# An antibody Fv against the helical face of a chemotaxis histidine kinase

A phenylalanine sits amid leucines and a valine on a helical surface bordered by acidic side chains. This surface is the binding site on the target, a chemotaxis protein histidine kinase from Litoreibacter, whose sequence here may cover only one domain. All structures and binding effects below are inferred by computation, and none has been observed experimentally.

Target: MLNWSRVAELKDDLGAEDFQEVTALFLEEVEEKLAALGDAPPADDLHFLKGSAANLGFEGFRAMCERMEQMPAAPPVAELHALYQQSKTAFLEGLQT

Starting Fv: VH: EVQLQQSGAELVRPGALVKLSCKASGFTSNDYKIHWVKQRPEQGLELIGWIQMDNGETIYDPKFQDKASITADTSSNTAYLQLSSLTSEDTAVYYCAREIVIFLGYWGQGTTLTVSS VL: DIKMTQSPSSMSASLGESVTITCKASRDIGRRVSWYQQKPWKSPKTLIYYANILTDGVPSRFSGSGSGQDYSLTISSLESDDTATYYCLQGYTDLWTFGSGTKLELK

The predicted pose of the binder on its target:
């Protein structure tokens, strides 16, 4: 679900203050994009979500965005929303430890 | 402690092929992209393309698709830029840079390529 | 592909002055712009990312602003060490795009 080695490396690269600010901004942007999705997400929107997920270490979410971008019979958008929420919850809880 | 160490300067003849290297150290994973950037003498920066180090996925600027080939060796954390059919227009400094989220945060020292008859 | 139109291409300014360099993207890039300083014979140095976040060690006299398609880098209280070429870079699409650069010379 999450690539914690990537998350730790990003925190080291940005520093704790910038990491907190940047990740909060990315989560807001991803949530805005997700909230605007319809039943047939445009390829550009899926590409944006995939790139943001890769940068944050949300590997499960990234992989689903990639499948939806490439496949005619993509999973329902509702599954994408659910996986994002699971990823965000795991991310925030993991940062507290 | 993150470093990108590039290979040494090259002097080559037109029509030749050259392979430049960029060795990354100080990373804990291969989940990152290396960008290659060209800069001709007294000119600006041009992005050639990038490679995702963990899976080998590449993207190229169409201008360079027939000129450049980007590869990686994950066992040595090394990215390569191969340039073919060299002309004087390929005389430049070539940089590698590591992507951090939405910017290029680490840069190699650059490799000077001179194409001269 | 996104075009980054950077201006001016060159400028001269005096010590202590304030200068502004602009980049216009061909589409909304959601503040995914970074700014680089390059001195002769050296690799570029990252100054700013996400339009206005300074990287560690960059003096506060450097600042960035903008949103949508329009972005700027402002350098206040110019010092001789600021003689360099400055580039913007968009990081919104798969293939990133540099601006053409702005050469800044101190009188």
């Amino acid at each position: 679900m999450l690539n914690w080695s990537r998350v730790a490396e990003l925190k080291d690269d940005l520093g704790a203050e910038d990491f907190q600010e940047v990740t909060a901004l990315f989560l807001e942007e991803v949530e805005e994009k997700l909230a605007a999705l319809g039943d047939a997400p445009p390829a550009d929107d899926l590409h944006f979500l995939k790139g943001s997920a890769a940068n944050l270490g949300f590997e499960g979410f990234r992989a689903m965005c990639e499948r939806m971008e490439q496949m005619p019979a993509a999973p329902p958008v509702a599954e994408l929303h659910a996986l994002y929420q699971q990823s965000k919850t795991a991310f925030l809880e993991g940062l507290q430890t | 402690e993150v470093q990108l160490q590039q290979s040494g300067a090259e002097l080559v003849r037109p029509g030749a092929l050259v392979k430049l290297s960029c060795k990354a150290s100080g990373f804990t994973s291969n989940d990152y992209k290396i960008h290659w950037v060209k800069q001709r003498p007294e000119q600006g920066l041009e992005l050639i393309g990038w490679i995702q180090m963990d899976n080998g996925e590449t993207i190229y600027d169409p201008k360079f698709q027939d000129k450049a080939s980007i590869t990686a060796d994950t066992s040595s954390n090394t990215a390569y830029l191969q340039l073919s059919s060299l002309t004087s227009e390929d005389t430049a400094v070539y940089y590698c840079a590591r992507e951090i989220v939405i910017f290029l945060g680490y840069w190699g020292q650059g490799t000077t390529l001179t194409v001269s008859s | 592909d996104i075009k980054m139109t950077q201006s001016p291409s060159s400028m001269s300014a005096s010590l202590g002055e304030s200068v502004t360099i602009t980049c216009k993207a061909s589409r909304d890039i959601g503040r995914r712009v970074s700014w680089y300083q390059q001195k002769p014979w050296k690799s570029p140095k990252t100054l700013i990312y996400y339009a206005n976040i300074l990287t560690d060690g960059v003096p506060s006299r450097f600042s960035g602003s903008g949103s949508g398609q329009d972005y700027s880098l402002t350098i206040s209280s110019l010092e001789s060490d600021d003689t360099a070429t400055y580039y913007c870079l968009q990081g919104y699409t798969d293939l990133w795009t540099f601006g053409s650069g702005t050469k800044l010379e101190l009188k």

Numbering runs sequentially along each chain and follows no antibody scheme. The phenylalanine is target F26. In the starting model, CDR-H3 reaches it and its neighbors L10 and L14, while CDR-H1 lies near target N3 and E9. The light chain spans target D18 to E29 and extends to H47 and F48. Each candidate is made from the working design, the best so far, and compared with it.

## The heavy-chain loops and the target's first helix

Heavy-chain E99Y is predicted to diminish binding. The CDR-H3 glutamate has no steady contact with the target, yet with tyrosine the complex cannot be modelled reliably. The contacts do not explain this, though the glutamate may support the loop's shape.

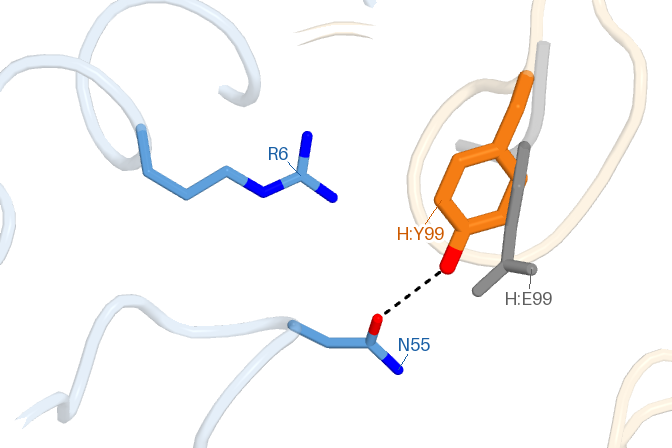
Heavy-chain E99Y, with the old side chain in gray, the new one in orange, and target R6 and N55 in blue. Each close-up shows one of several predicted models, with close polar atoms joined by dashes; the text counts only contacts that most of the models share.

Heavy-chain V101L is predicted to boost binding. Like valine, leucine at this CDR-H3 position rests against target L10, F26 and N55, and elsewhere light-chain Y49 gains contact with target L14. The extra carbon probably fills this largely nonpolar patch more completely. The candidate becomes the working design.

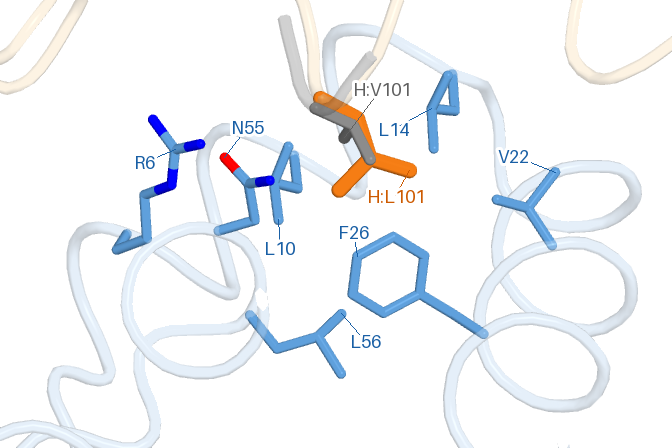
Heavy-chain V101L among target L10, L14, F26 and N55.

Heavy-chain T28A leaves predicted binding about the same. This CDR-H1 residue hydrogen-bonds to target E9 through its backbone, which alanine can do equally well. Light-chain Y50 gains contact with target F26 to no clear benefit, and the working design keeps threonine.

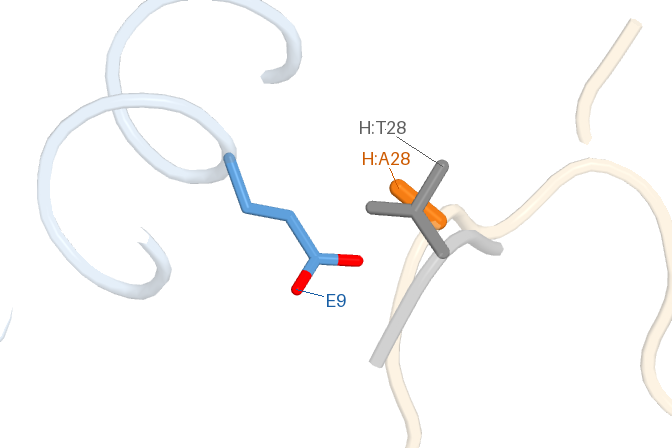
Heavy-chain T28A beside target E9.

The candidate with heavy-chain F27R and S29N plus light-chain D94T is expected to be a weaker binder. Heavy-chain F27 only grazes target E9, whereas arginine lies against it and forms a salt bridge with target D13. Heavy-chain N29 touches target E9 but trades serine's hydrogen bond there for one to target S5. Light-chain T94 keeps the hydrogen bond to target H47 and loses the packing. The added salt bridge is not enough to carry the set, and the cost cannot be assigned to any one mutation.

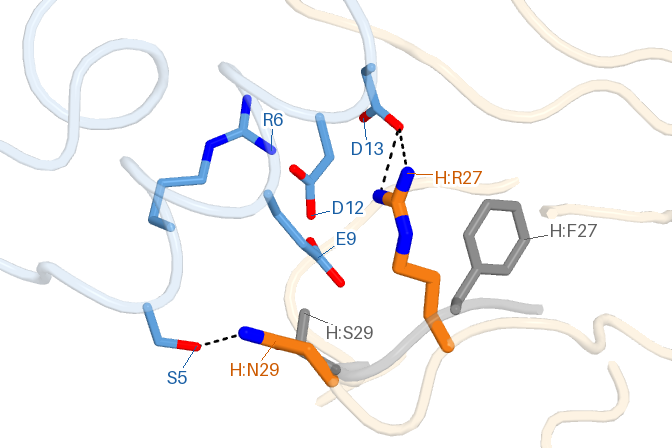
Heavy-chain S29N and F27R near target S5, E9 and D13.

## Around target L25 and E29

Light-chain Y50F has little effect on predicted binding and is not kept. The CDR-L2 tyrosine leans on target L25 and hydrogen-bonds to target E29. Phenylalanine gives up that bond but touches both target L25 and F26, so the hydroxyl seems dispensable while the ring remains.

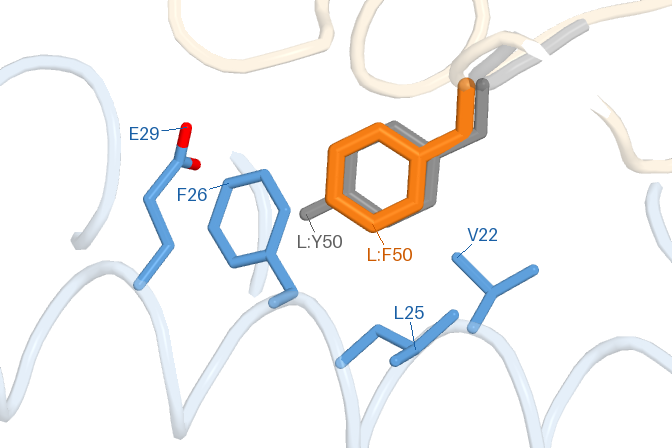
Light-chain Y50F with target V22, L25, F26 and E29.

Light-chain Y50L is predicted to diminish binding sharply. Leucine still meets target L25 but cannot bond to E29. In addition, light-chain R32 loses contact with target F26, and light-chain Y49 loses its hydrogen bond to target D18. Since phenylalanine also lacks the hydroxyl and is tolerated, the likely loss is the broad, flat ring, which may help seat its neighbors.

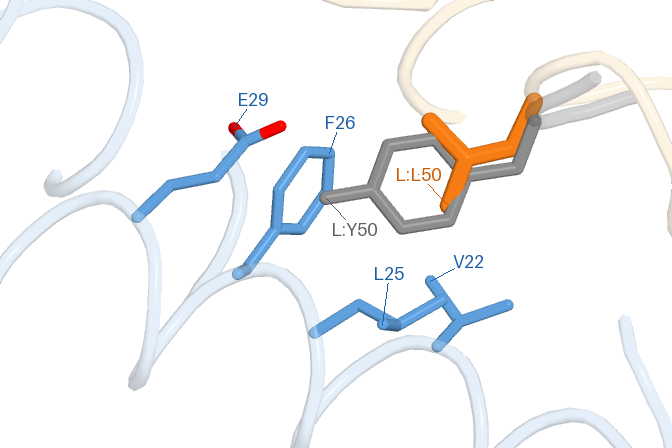
Light-chain Y50L facing target L25, F26 and E29.

Combining heavy-chain T28D and Y106R with light-chain Y50F is expected to give a weaker binder. Neither new heavy-chain residue holds a steady contact, so the backbone bond from position 28 to target E9 disappears, along with the tyrosine's hydrogen bond and packing at target D13. Light-chain F50 retains only target L25. Because that mutation is neutral alone, suspicion falls on the heavy-chain pair. An arginine placed near an aspartate does not necessarily pair with it.

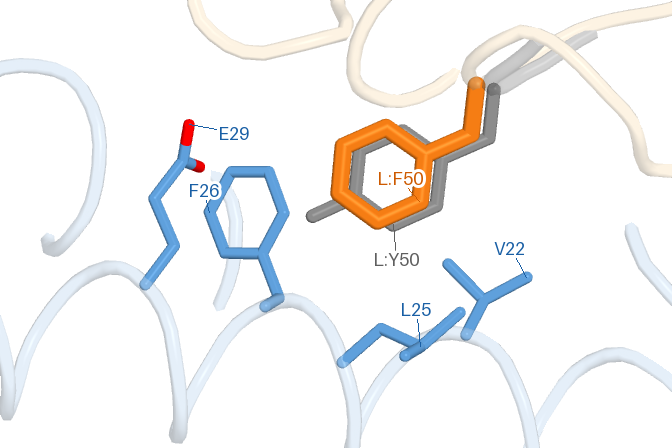
Light-chain Y50F near target V22, L25, F26 and E29.

## From target F48 across the central patch

Light-chain R32Y is expected to be a much weaker binder. The CDR-L1 arginine lies along target F26, E29 and F48, forms a salt bridge with E29 and hydrogen-bonds to target S52. With tyrosine, no dependable arrangement of the complex emerges. A rigid, neutral ring probably cannot replace a flexible chain with a charged tip.

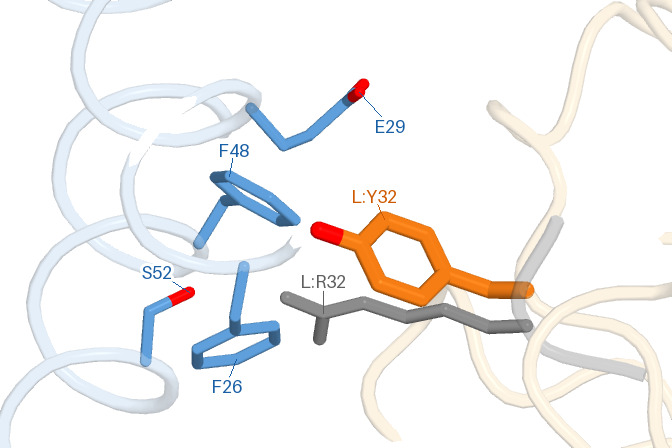
Light-chain R32Y among target F26, E29, F48 and S52.

Light-chain Y92D is predicted to diminish binding greatly. The CDR-L3 tyrosine rests on target F48, whereas aspartate finds no lasting partner. A hydrogen bond gained between heavy-chain T28 and target E9 does not compensate. A short, charged side chain appears to be poor cover for an aromatic ring.

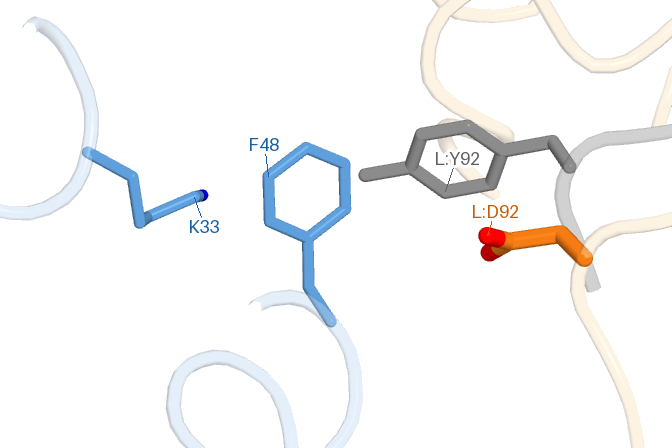
Light-chain Y92D beside target K33 and F48.

Heavy-chain I100R with light-chain Y50H and D94H is expected to bind far more weakly. The original residues contact separate regions: the isoleucine meets target D13 and L14, the tyrosine target L25 and E29, and the aspartate target H47. The mutant's placement is too uncertain to reveal new contacts, and the individual effects cannot be separated.

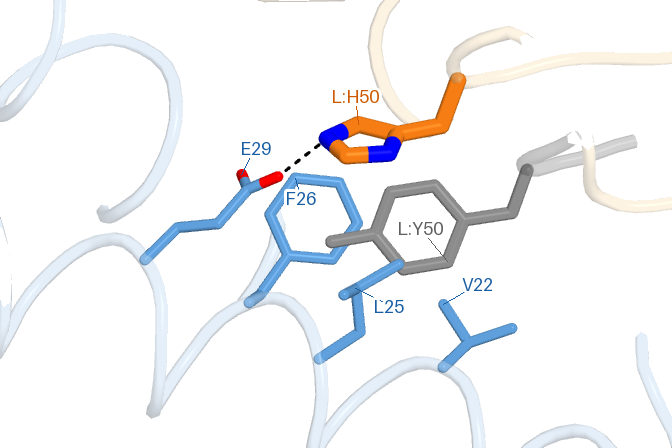
Light-chain Y50H with target V22, L25, F26 and E29.

Light-chain R32G is predicted to diminish binding. Glycine loses the arginine's contacts with target F26, E29, F48 and S52. Other links appear: a salt bridge from light-chain R27 to target D44, a backbone hydrogen bond from light-chain R31 to target E29, and a hydrogen bond from heavy-chain D31 to target N3. Glycine may leave room for adjustments that tyrosine blocks, which would explain its smaller penalty. Arginine stays.

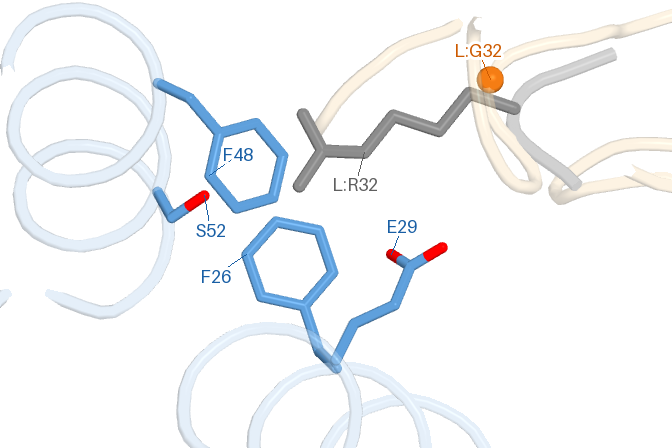
Light-chain R32G opposite target F26, E29, F48 and S52.

A much weaker binder is expected from heavy-chain F27Y and D31F together with light-chain Y50S. Heavy-chain position 27 still only brushes target E9, while F31 exchanges a backbone hydrogen bond to target R6 for packing against R6 and A54. Light-chain S50 hardly reaches target L25 and makes no bond to E29, and light-chain Y92 comes away from target F48. Loss of the ring at light-chain position 50 is a plausible cause, given the leucine result, but it is not isolated here.

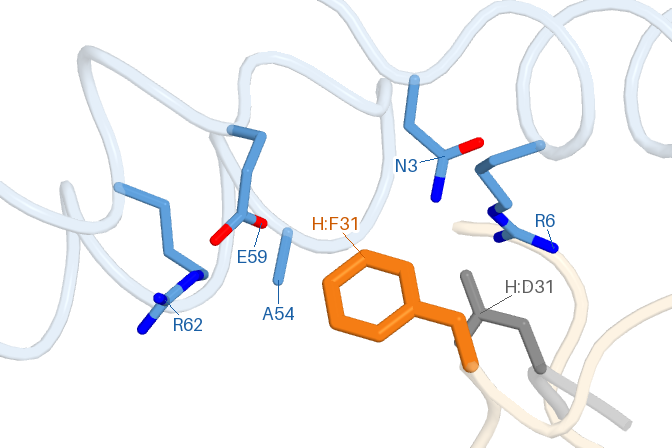
Heavy-chain D31F near target N3, R6 and A54.

Heavy-chain D31S and L101R with light-chain Y50S are predicted to diminish binding severely. The replaced residues supply, respectively, a backbone bond to target R6, packing at target L10, F26 and N55, and contacts with target L25 and E29. The candidate yields no trustworthy bound structure. Either a charge in the nonpolar center or the missing light-chain ring could be responsible.

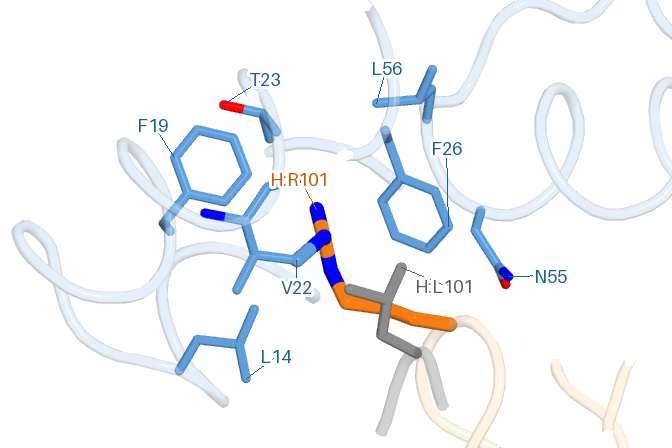
Heavy-chain L101R among target L14, V22, F26, N55 and L56.

## The acidic rim and the adjoining leucines

Light-chain Y49M is predicted to boost binding. This framework tyrosine touches target L14 and V22 and hydrogen-bonds to target D18, while methionine lies against all of them without the bond. Nearby, light-chain Y50 gains contact with target F26, and light-chain I53 with target L25. A slimmer, more flexible side chain may let CDR-L2 settle closer to the helix. The mutation joins heavy-chain V101L in the working design.

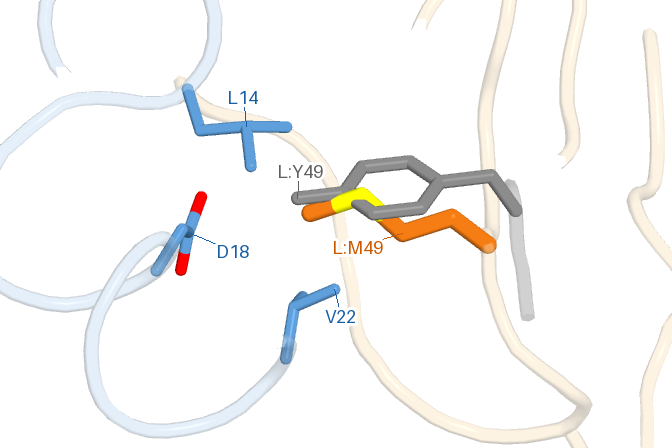
Light-chain Y49M beside target L14, D18 and V22.

Heavy-chain D31Y and Y32S with light-chain W96F are expected to make a stronger binder. Where heavy-chain D31 offers a backbone bond to target R6, tyrosine spreads over target N3, S5, R6 and E9 and bonds to E9 through its backbone. Heavy-chain Y32 scarcely reaches target R6, but serine hydrogen-bonds to both R6 and E9, with a backbone bond to E9 as well. Light-chain position 96 has no steady target contact in either form.

The surrounding bonds also shift. Heavy-chain N30 gains a backbone bond to target E9, heavy-chain T28 switches from target E9 to D12, and heavy-chain Y106 now bonds to the backbone of target D13. This suggests that CDR-H1 reseats along the helix, although no single mutation can take the credit. All three enter the working design.

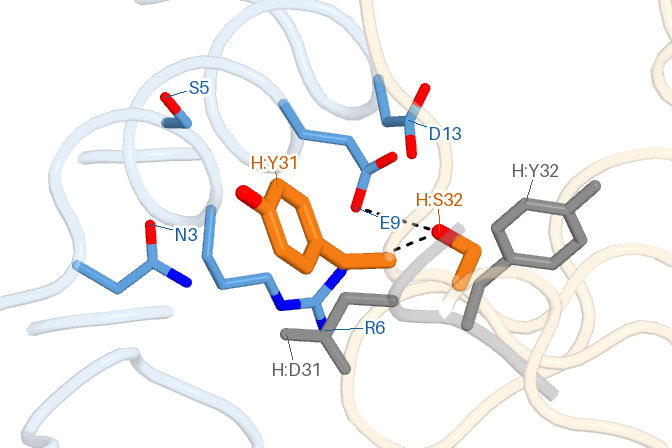
Heavy-chain D31Y and Y32S along target N3, S5, R6 and E9.

The reversion light-chain M49Y leaves predicted binding essentially unchanged. Methionine now touches target D18 and V22, and tyrosine keeps V22 while restoring the contact with target L14 and the hydrogen bond to D18. Heavy-chain I100 gains a backbone bond to target R6, and heavy-chain I102 meets target F26. Methionine is retained, but its earlier advantage appears to depend on the rest of the interface.

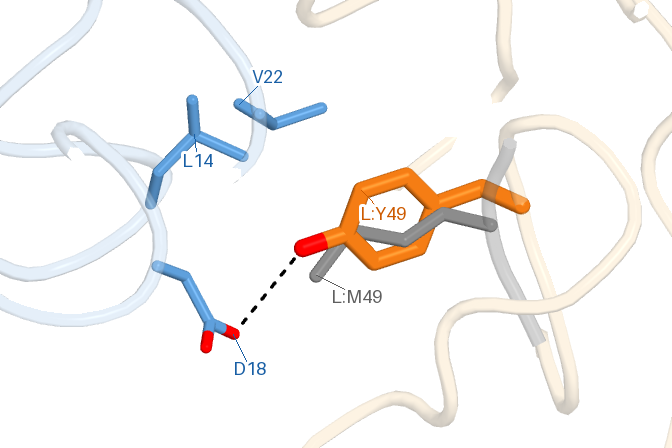
Light-chain M49Y with target L14, D18 and V22.

Heavy-chain L101M is expected to bind about as well as the working design. Methionine preserves the contacts with target L10, F26 and N55 and extends to target L56. The added reach brings no evident gain, suggesting that leucine already fills the space adequately, and leucine stays.

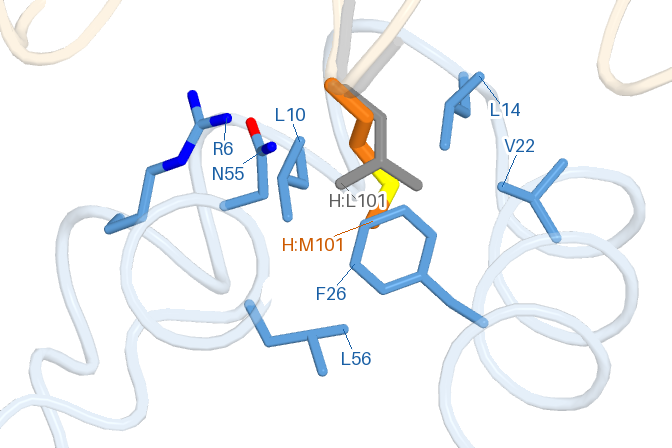
Heavy-chain L101M among target L10, F26, N55 and L56.

Heavy-chain T28Y, S32R and I100S together are predicted to diminish binding. Tyrosine loses threonine's hydrogen bond to target D12. Arginine replaces serine's hydrogen bonds with a salt bridge to target E9 and packing at E9 and L10, but brings its charge close to target R6. The new serine bonds to target D13 while giving up isoleucine's contact with target L14. Heavy-chain N30 and Y31 both lose their backbone bonds to target E9, the latter gaining one to target R6. Repulsion, a disrupted bond network and lost nonpolar contact may each contribute, and the set is dropped.

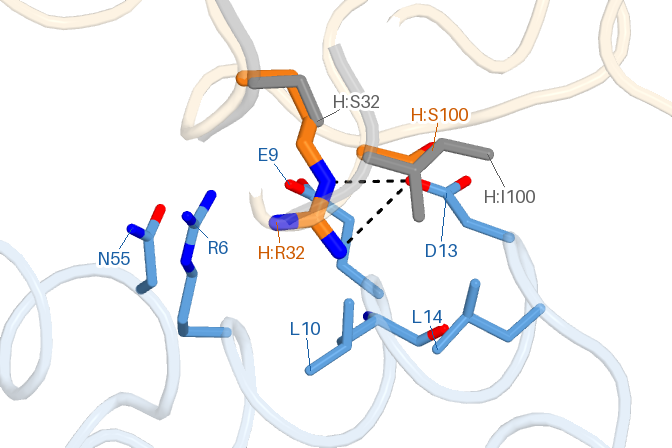
Heavy-chain S32R and I100S near target R6, E9, D13 and L14.

## The whole interface

The best design carries heavy-chain D31Y, Y32S and V101L with light-chain Y49M and W96F. It is expected to be a much stronger binder than the starting Fv, and its interface is modelled with confidence.

Final Fv: VH: EVQLQQSGAELVRPGALVKLSCKASGFTSNYSKIHWVKQRPEQGLELIGWIQMDNGETIYDPKFQDKASITADTSSNTAYLQLSSLTSEDTAVYYCAREILIFLGYWGQGTTLTVSS VL: DIKMTQSPSSMSASLGESVTITCKASRDIGRRVSWYQQKPWKSPKTLIMYANILTDGVPSRFSGSGSGQDYSLTISSLESDDTATYYCLQGYTDLFTFGSGTKLELK

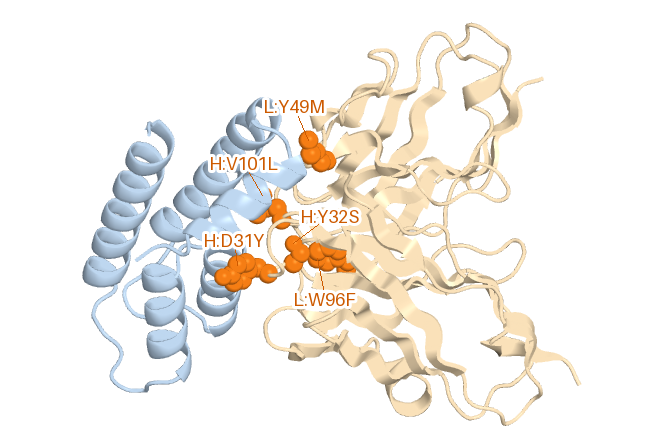
The final complex, with the target in pale blue, the binder in pale orange and the side chains that differ from the start as orange spheres.

At the center of this target, the predictions favor a medium-sized nonpolar side chain, leucine or methionine, at heavy-chain 101 against target L10, F26 and N55. Heavy-chain I100 and F103 cover target L14 alongside it.

On the light chain, they favor arginine at position 32 for target E29 and its aromatic neighbors, tyrosine or phenylalanine at 50 near target L25 and F26, and tyrosine at 92 against target F48. Light-chain 49 accepts methionine or tyrosine in the final setting.

Along the target's first helix, the favored arrangement pairs tyrosine at heavy-chain 31 with a small hydrogen-bonding serine at 32, in a loop whose backbone engages target E9. That pair is supported only as part of a combined change. Heavy-chain R98 forms salt bridges with target E9 and D13, and heavy-chain Y106 also holds D13.

The predictions argue against removing the rings at light-chain 50 and 92, replacing light-chain R32, or assuming that a residue without target contacts, such as heavy-chain E99, is free to change. They also give no support to adding positive charge simply because the rim is acidic: every candidate with a new arginine is predicted to bind more weakly, although each carries other mutations too.